# A minibinder against a Thermomonosporaceae peptidase A2 protein

The target was a peptidase A2 domain-containing protein from Thermomonosporaceae.

Target sequence: MSWNRIARVLAPAAVAAALAGSACVDNAEIVPAARSTHASVVTPAHRAAAADAVTVPLRIINRDGATIVLVPVSVNGYGPYEFILDTGASSSSVDRRLADRLGLPETGQSANVRGVGGTTVAPMVRLREWRVGGRPLRSRTLVVTDVGDDRVSGLLGSDELRRFGKVTVDYSRQRLVLHGA

Starting minibinder, 68 residues: MMTFKGVGRDENGKPYAVMEERDPNHPDSSIHFLFADFDQFKIFLKQHGALHLFTEEELEEDKRILEQ

The site centred on target strand Lys166 to Asp170, which paired with the binder's third strand, with target Thr87, Arg162 and Tyr171 nearby. Nothing was measured: all structures and outcomes came from computational prediction.

Each step mutated the parent, meaning the best design so far. Residues belong to the binder unless marked as the target's.

## The paired strand and its surroundings

Step 1 was A36N+I43L+F54W. Loop residue Ala36 lay against target Tyr171 and Ser172, Ile43 in the first helix met target Gly65, and loop residue Phe54 had no lasting partner. With this variant, binding was expected to decrease relative to the parent. Asn36 kept the same neighbours, Leu43 added target Ala66 and Trp54 remained unengaged, so the contacts did not explain the loss.

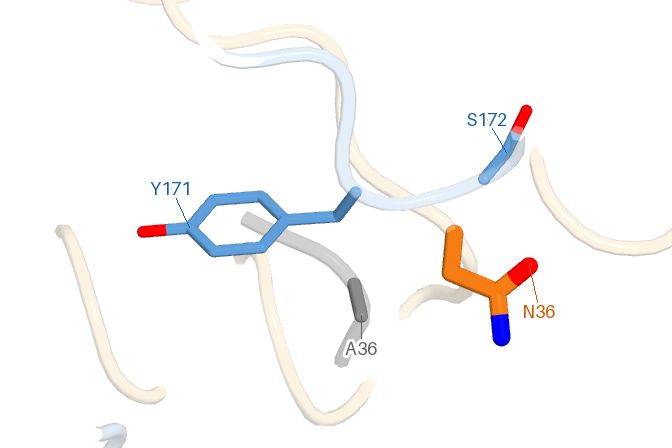
A36N beside target Tyr171 and Ser172, with the old side chain gray, the new one orange and target residues blue. Throughout, dashed lines are the polar contacts of just the one model drawn; the text counts only contacts that most of the models share.

Step 2 was I31T+H32L+L53F. On the third strand, Ile31 nestled against target Thr87, Leu161 and Val167, while His32 touched target Lys166 and shared backbone hydrogen bonds with target Val167 and Val169. Loop residue Leu53 met target Ile30. The predicted interface was far worse than the parent's. In a different pose, Thr31 met target Lys166 and Thr168, Leu32 faced target Thr87 and lost the bond to target Val169, and Phe53 reached target Cys24. Disturbed strand pairing was a plausible cause, though no single mutation could be blamed.

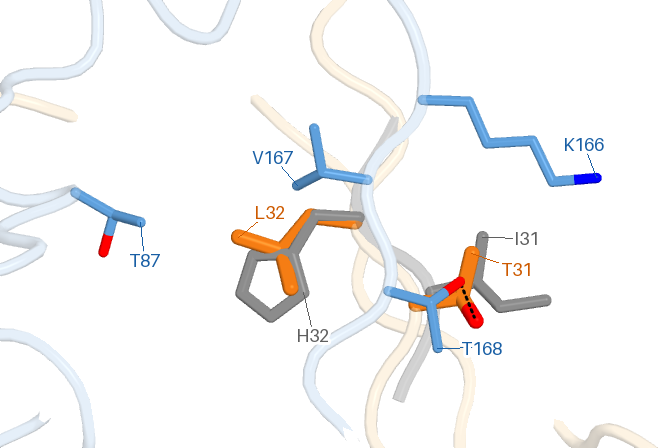
H32L and I31T with target Thr87, Lys166, Val167 and Thr168, the old binder overlaid on the new pose.

Step 3 was L34Y+Q47W+L53V. Strand residue Leu34 rested on target Thr168 and Asp170, its backbone bonded to target Val169 and Tyr171. Gln47 in the first helix grazed target Gly65, and Leu53 touched target Ile30. Predicted binding went sharply downward. Tyr34 kept those strand contacts, Trp47 met target Ala11 and Val15, and Val53 disengaged. Elsewhere Met19 left target Thr87 and Ile31 left target Val167, suggesting a looser fit.

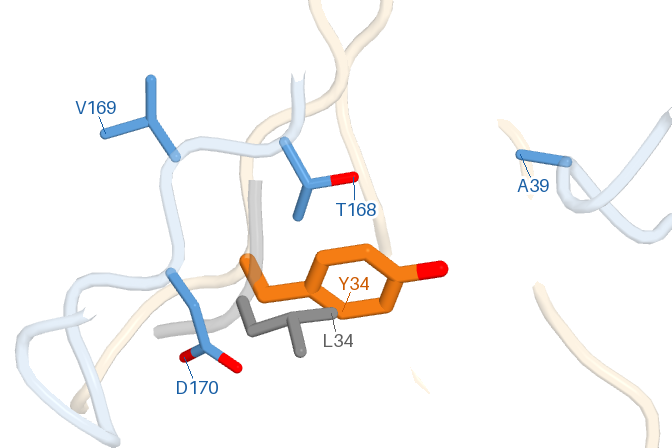
L34Y with target Ala39, Thr168, Val169 and Asp170.

Step 4 made L34Y alone, replacing the leucine over target Thr168 and Asp170. In the model, this appeared to leave the binder worse at binding. Local contacts survived, but the pose shifted and Arg22 lost its salt bridge to target Glu29. The larger ring may have fitted awkwardly in this particular parent.

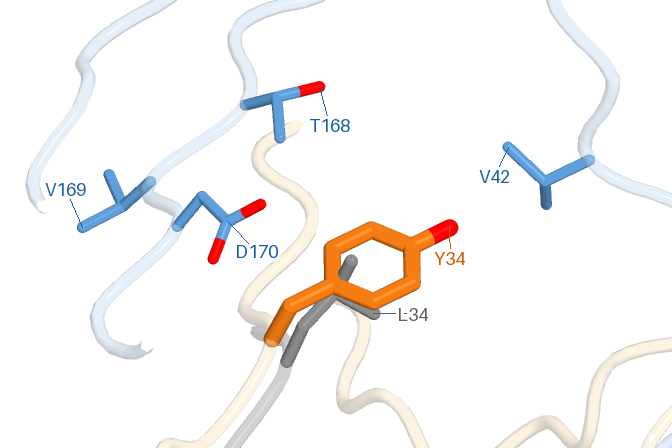
L34Y with target Val42, Thr168, Val169 and Asp170.

## The first strand and the hydrophobic contacts

Step 5 was R9V+I31Q+L53F. Arg9 on the first strand brushed target Ser36, Ile31 sat among target Thr87, Leu161 and Val167, and Leu53 met target Ile30. Modelled binding suffered greatly. Val9 found target Ile6 and Phe53 retained target Ile30, but Gln31 lacked the contact with target Leu161. As in step 2, a polar replacement probably suited this largely hydrophobic patch poorly, although neither step isolated it.

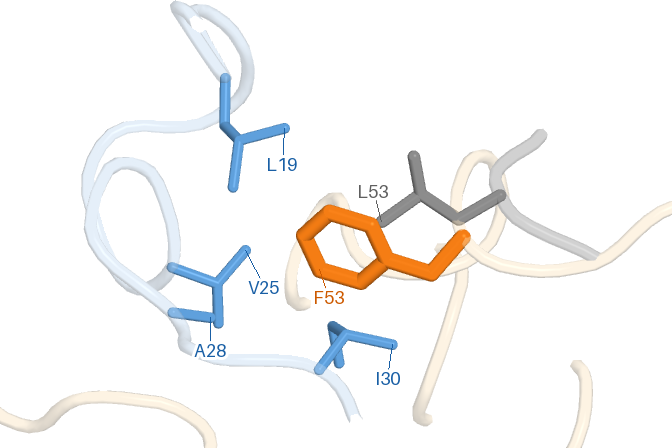
L53F with target Leu19, Val25, Ala28 and Ile30, the old binder overlaid on the new pose.

Step 6, R9M, changed only the arginine that skimmed target Ser36. Binding was expected to fall below the parent's. Met9 had no stable partner, and Met2, Met19 and Ile31 lost contact with target Ser158, Thr87 and Val167, respectively. Those losses may have outweighed new contacts between Gln47 and target Ala66 and Thr67.

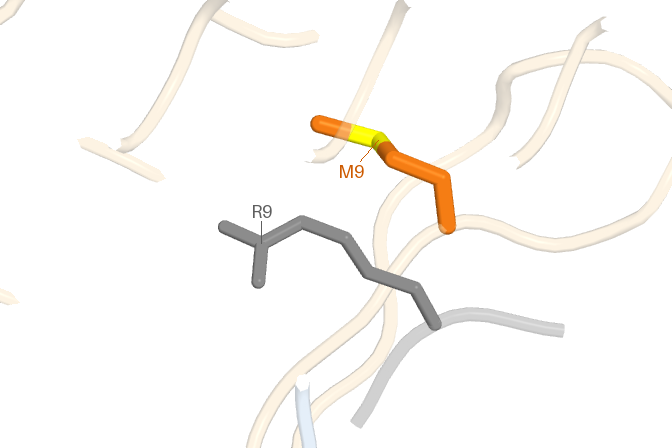
R9M, the old binder overlaid on the new pose, with no target residue near enough to draw.

Step 7, R9E, reversed the charge of that same arginine near target Ser36. The predicted interface was about as good as the parent's, and the parent was retained. Glu9 made no lasting contact, and several contacts elsewhere disappeared. Positive charge therefore seemed dispensable here, but why glutamate fared better than methionine was unclear.

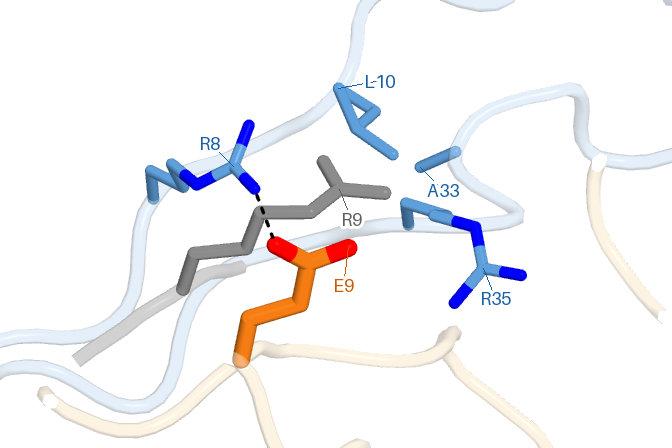
R9E with target Arg8, Leu10, Ala33 and Arg35.

## Along the target strand from Lys166 to Tyr171

Step 8, F35L, replaced a third-strand ring lying against target Tyr171. The computed direction of binding was steeply downward. Leu35 still touched that tyrosine, and Gln40 gained a hydrogen bond to target Asn62. Leucine probably could not reproduce the broad packing between two aromatic rings: keeping a contact need not preserve its quality.

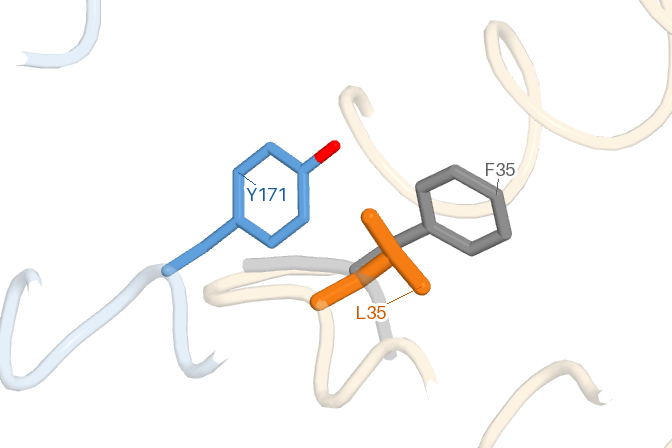
F35L beside target Tyr171.

Step 9 was Y16L+D28Y+L34N. Tyr16 on the second strand had no regular partner, loop residue Asp28 grazed target Gly165 and Lys166, and Leu34 covered target Thr168 and Asp170. In the model, the binder came out worse at binding. Leu16 stayed unengaged and Tyr28 only brushed target Gly165. Asn34 hydrogen-bonded to target Asp170 but lost target Thr168 and its backbone-to-backbone bond with target Tyr171. New polar bonds perhaps failed to repay the lost packing, though the other mutations could have contributed.

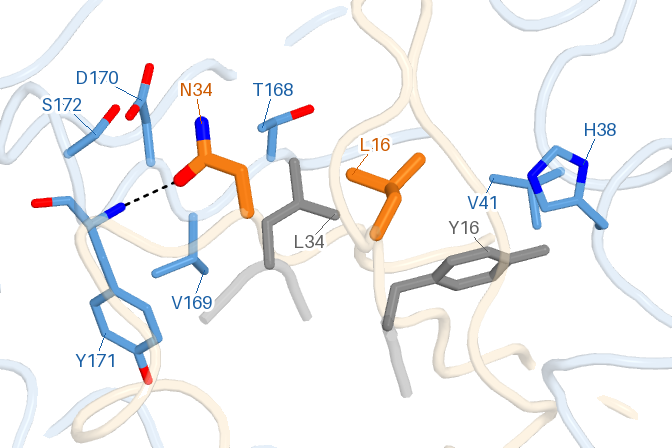
L34N and Y16L with target His38, Val41 and Thr168 through Ser172.

Step 10 was F4W+R22M+Q40M. Phe4 on the first strand skimmed target Asn27 and Glu29, Arg22 on the second formed a salt bridge with that glutamate, and Gln40 in the first helix leaned on target Tyr171. Predicted binding suffered badly. Trp4 reached target Ile30 and Val31, Met22 disengaged, and Met40 stayed on the tyrosine. The missing bridge seemed an incomplete explanation, since step 7 had lost it without evident cost.

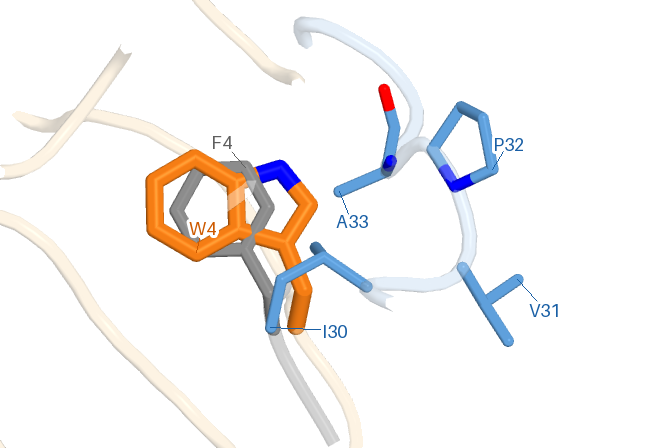
F4W with target Ile30, Val31, Pro32 and Ala33, the old binder overlaid on the new pose.

Step 11 was H32D+A36D+Q40E. His32 adjoined target Lys166, Ala36 touched target Tyr171 and Ser172, and Gln40 shared that tyrosine. With these acids in place, binding was expected to decrease. Asp32 formed a salt bridge with target Lys166 and the other two kept their neighbours, while Ile31 left target Thr87. Stripping water from charges beside the tyrosine may have cost more than the bridge returned.

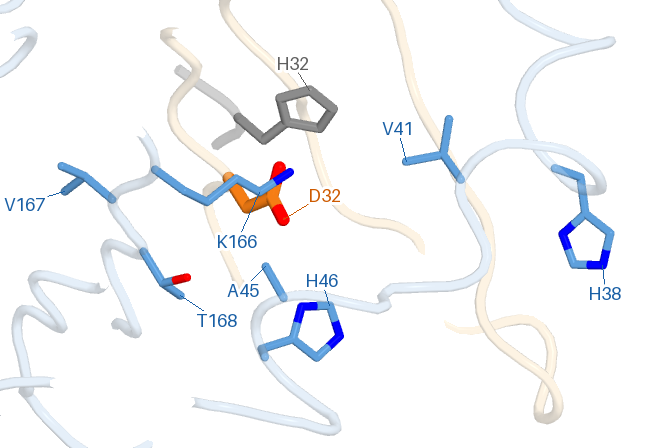
H32D with nearby target residues including Lys166, Val167 and Thr168.

Step 12, H32K, changed only the histidine beside target Lys166. The modelled interface was roughly equal to the parent's. Lys32 lost that contact but kept its backbone bonds to target Val167 and Val169, suggesting that the backbone mattered more here than the side chain.

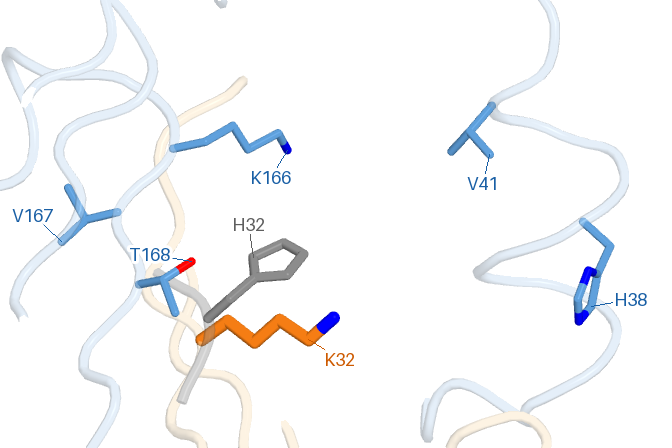
H32K with target His38, Val41, Lys166, Val167 and Thr168.

Step 13 was D28N+H32V+L34F. Asp28 lightly touched target Gly165 and Lys166, His32 met that lysine, and Leu34 lay over target Thr168 and Asp170. Predicted binding showed no clear movement. Asn28 remained peripheral, Val32 kept only its backbone bonds, and Phe34 added target Ala45 and Arg47, while Phe33 left target Tyr171. Gains and losses may have cancelled around an intact strand pairing. The starting design was still the parent.

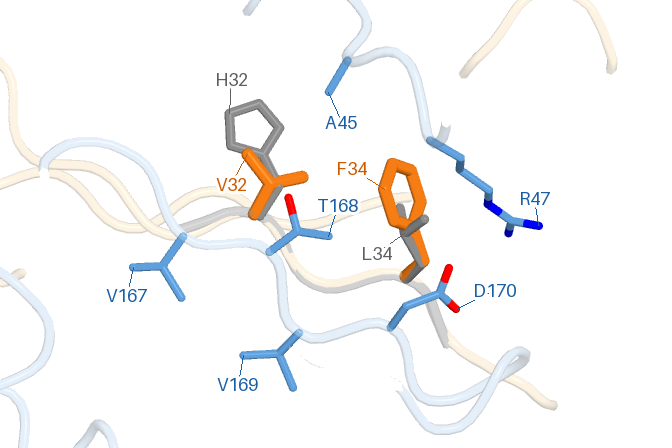
L34F and H32V with target Ala45, Arg47 and Val167 through Asp170, the old binder overlaid on the new pose.

## The loop by target Arg162 and the adjoining strand

Step 14, H26Y, replaced a loop histidine resting on target Arg162. In the model, it appeared to leave the binder better at binding, and this variant became the parent. Tyr26 stayed on the arginine, which gained packing from Glu21 and a salt bridge from Asp23, although its backbone lost a hydrogen bond from Ser29. The larger ring plausibly offered a better surface for the arginine's flat, charged group and helped position it near those acids.

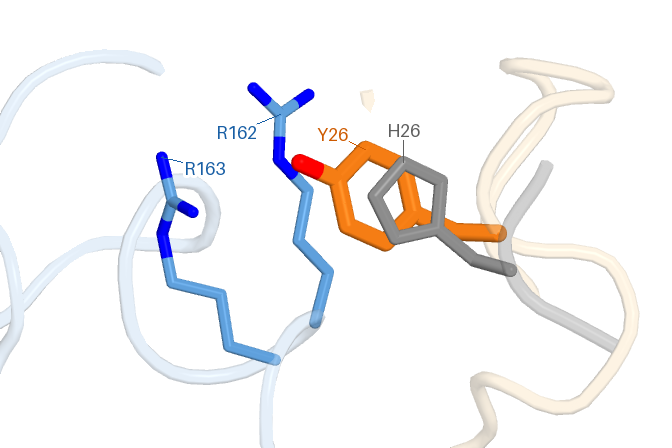
H26Y with target Arg162 and Arg163.

Step 15 added G8E+L34Y+D62L to the Tyr26 parent. Neither Gly8 in the first strand nor Asp62 in the second helix had a lasting target contact, while Leu34 lay on target Thr168 and Asp170. Predicted binding improved, and all three mutations were kept. The pose was different, yet Tyr34 had the same partners and Glu8 and Leu62 remained unengaged, leaving the gain unexplained locally. Since L34Y alone had been unfavourable in step 4, the other mutations, including H26Y, may have accommodated it or outweighed its cost.

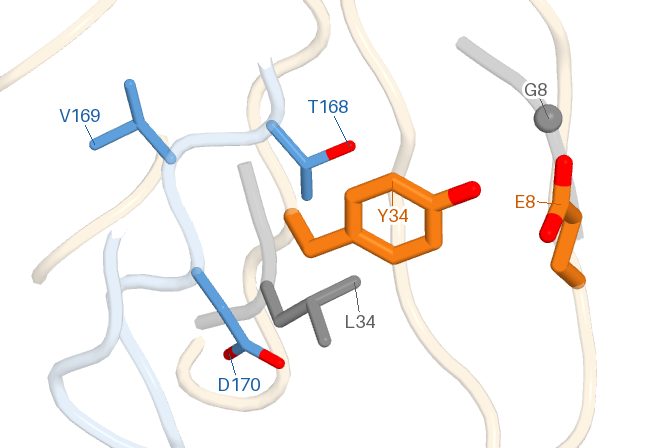
L34Y and G8E with target Thr168, Val169 and Asp170, the old binder overlaid on the new pose.

## The whole interface

The best design carried G8E+H26Y+L34Y+D62L. It was predicted to bind far better than the start, with a confidently modelled interface.

Final sequence: MMTFKGVERDENGKPYAVMEERDPNYPDSSIHFYFADFDQFKIFLKQHGALHLFTEEELEELKRILEQ

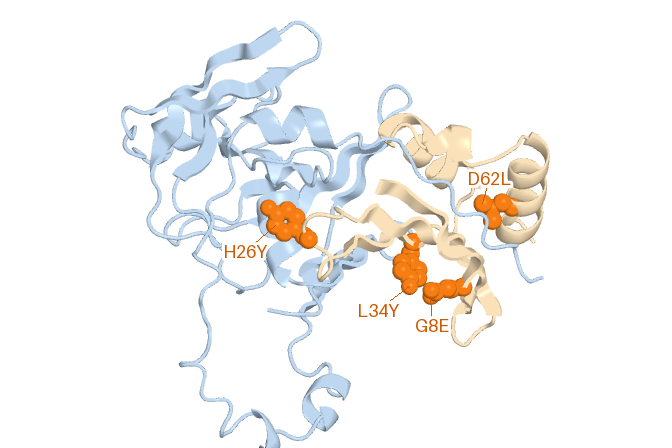
The final complex, with the target pale blue, the binder pale orange and side chains differing from the start as orange spheres.

The predictions favoured a binder strand whose backbone at positions 30, 32 and 34 paired with target Gly165, Val167, Val169 and Tyr171. Along it, they favoured hydrophobic Ile31 against target Thr87, Leu161 and Val167, and aromatic Phe35 against target Tyr171, which Phe33 and Phe44 also contacted. Tyrosine was preferred to histidine at position 26, beside target Arg162. Polar contacts completed the final model, with Asp10 and Tyr16 engaging target Arg173, and Gln40 bonding to target Asn62 and Thr67.

Position 32 tolerated some variety, and the value of tyrosine at 34 appeared to depend on context. The predictions disfavoured leucine at 35 and methionine at 9. Less certainly, because the mutations came in groups, they also argued against polar residues at 31 and against placing acids at 32, 36 and 40 together.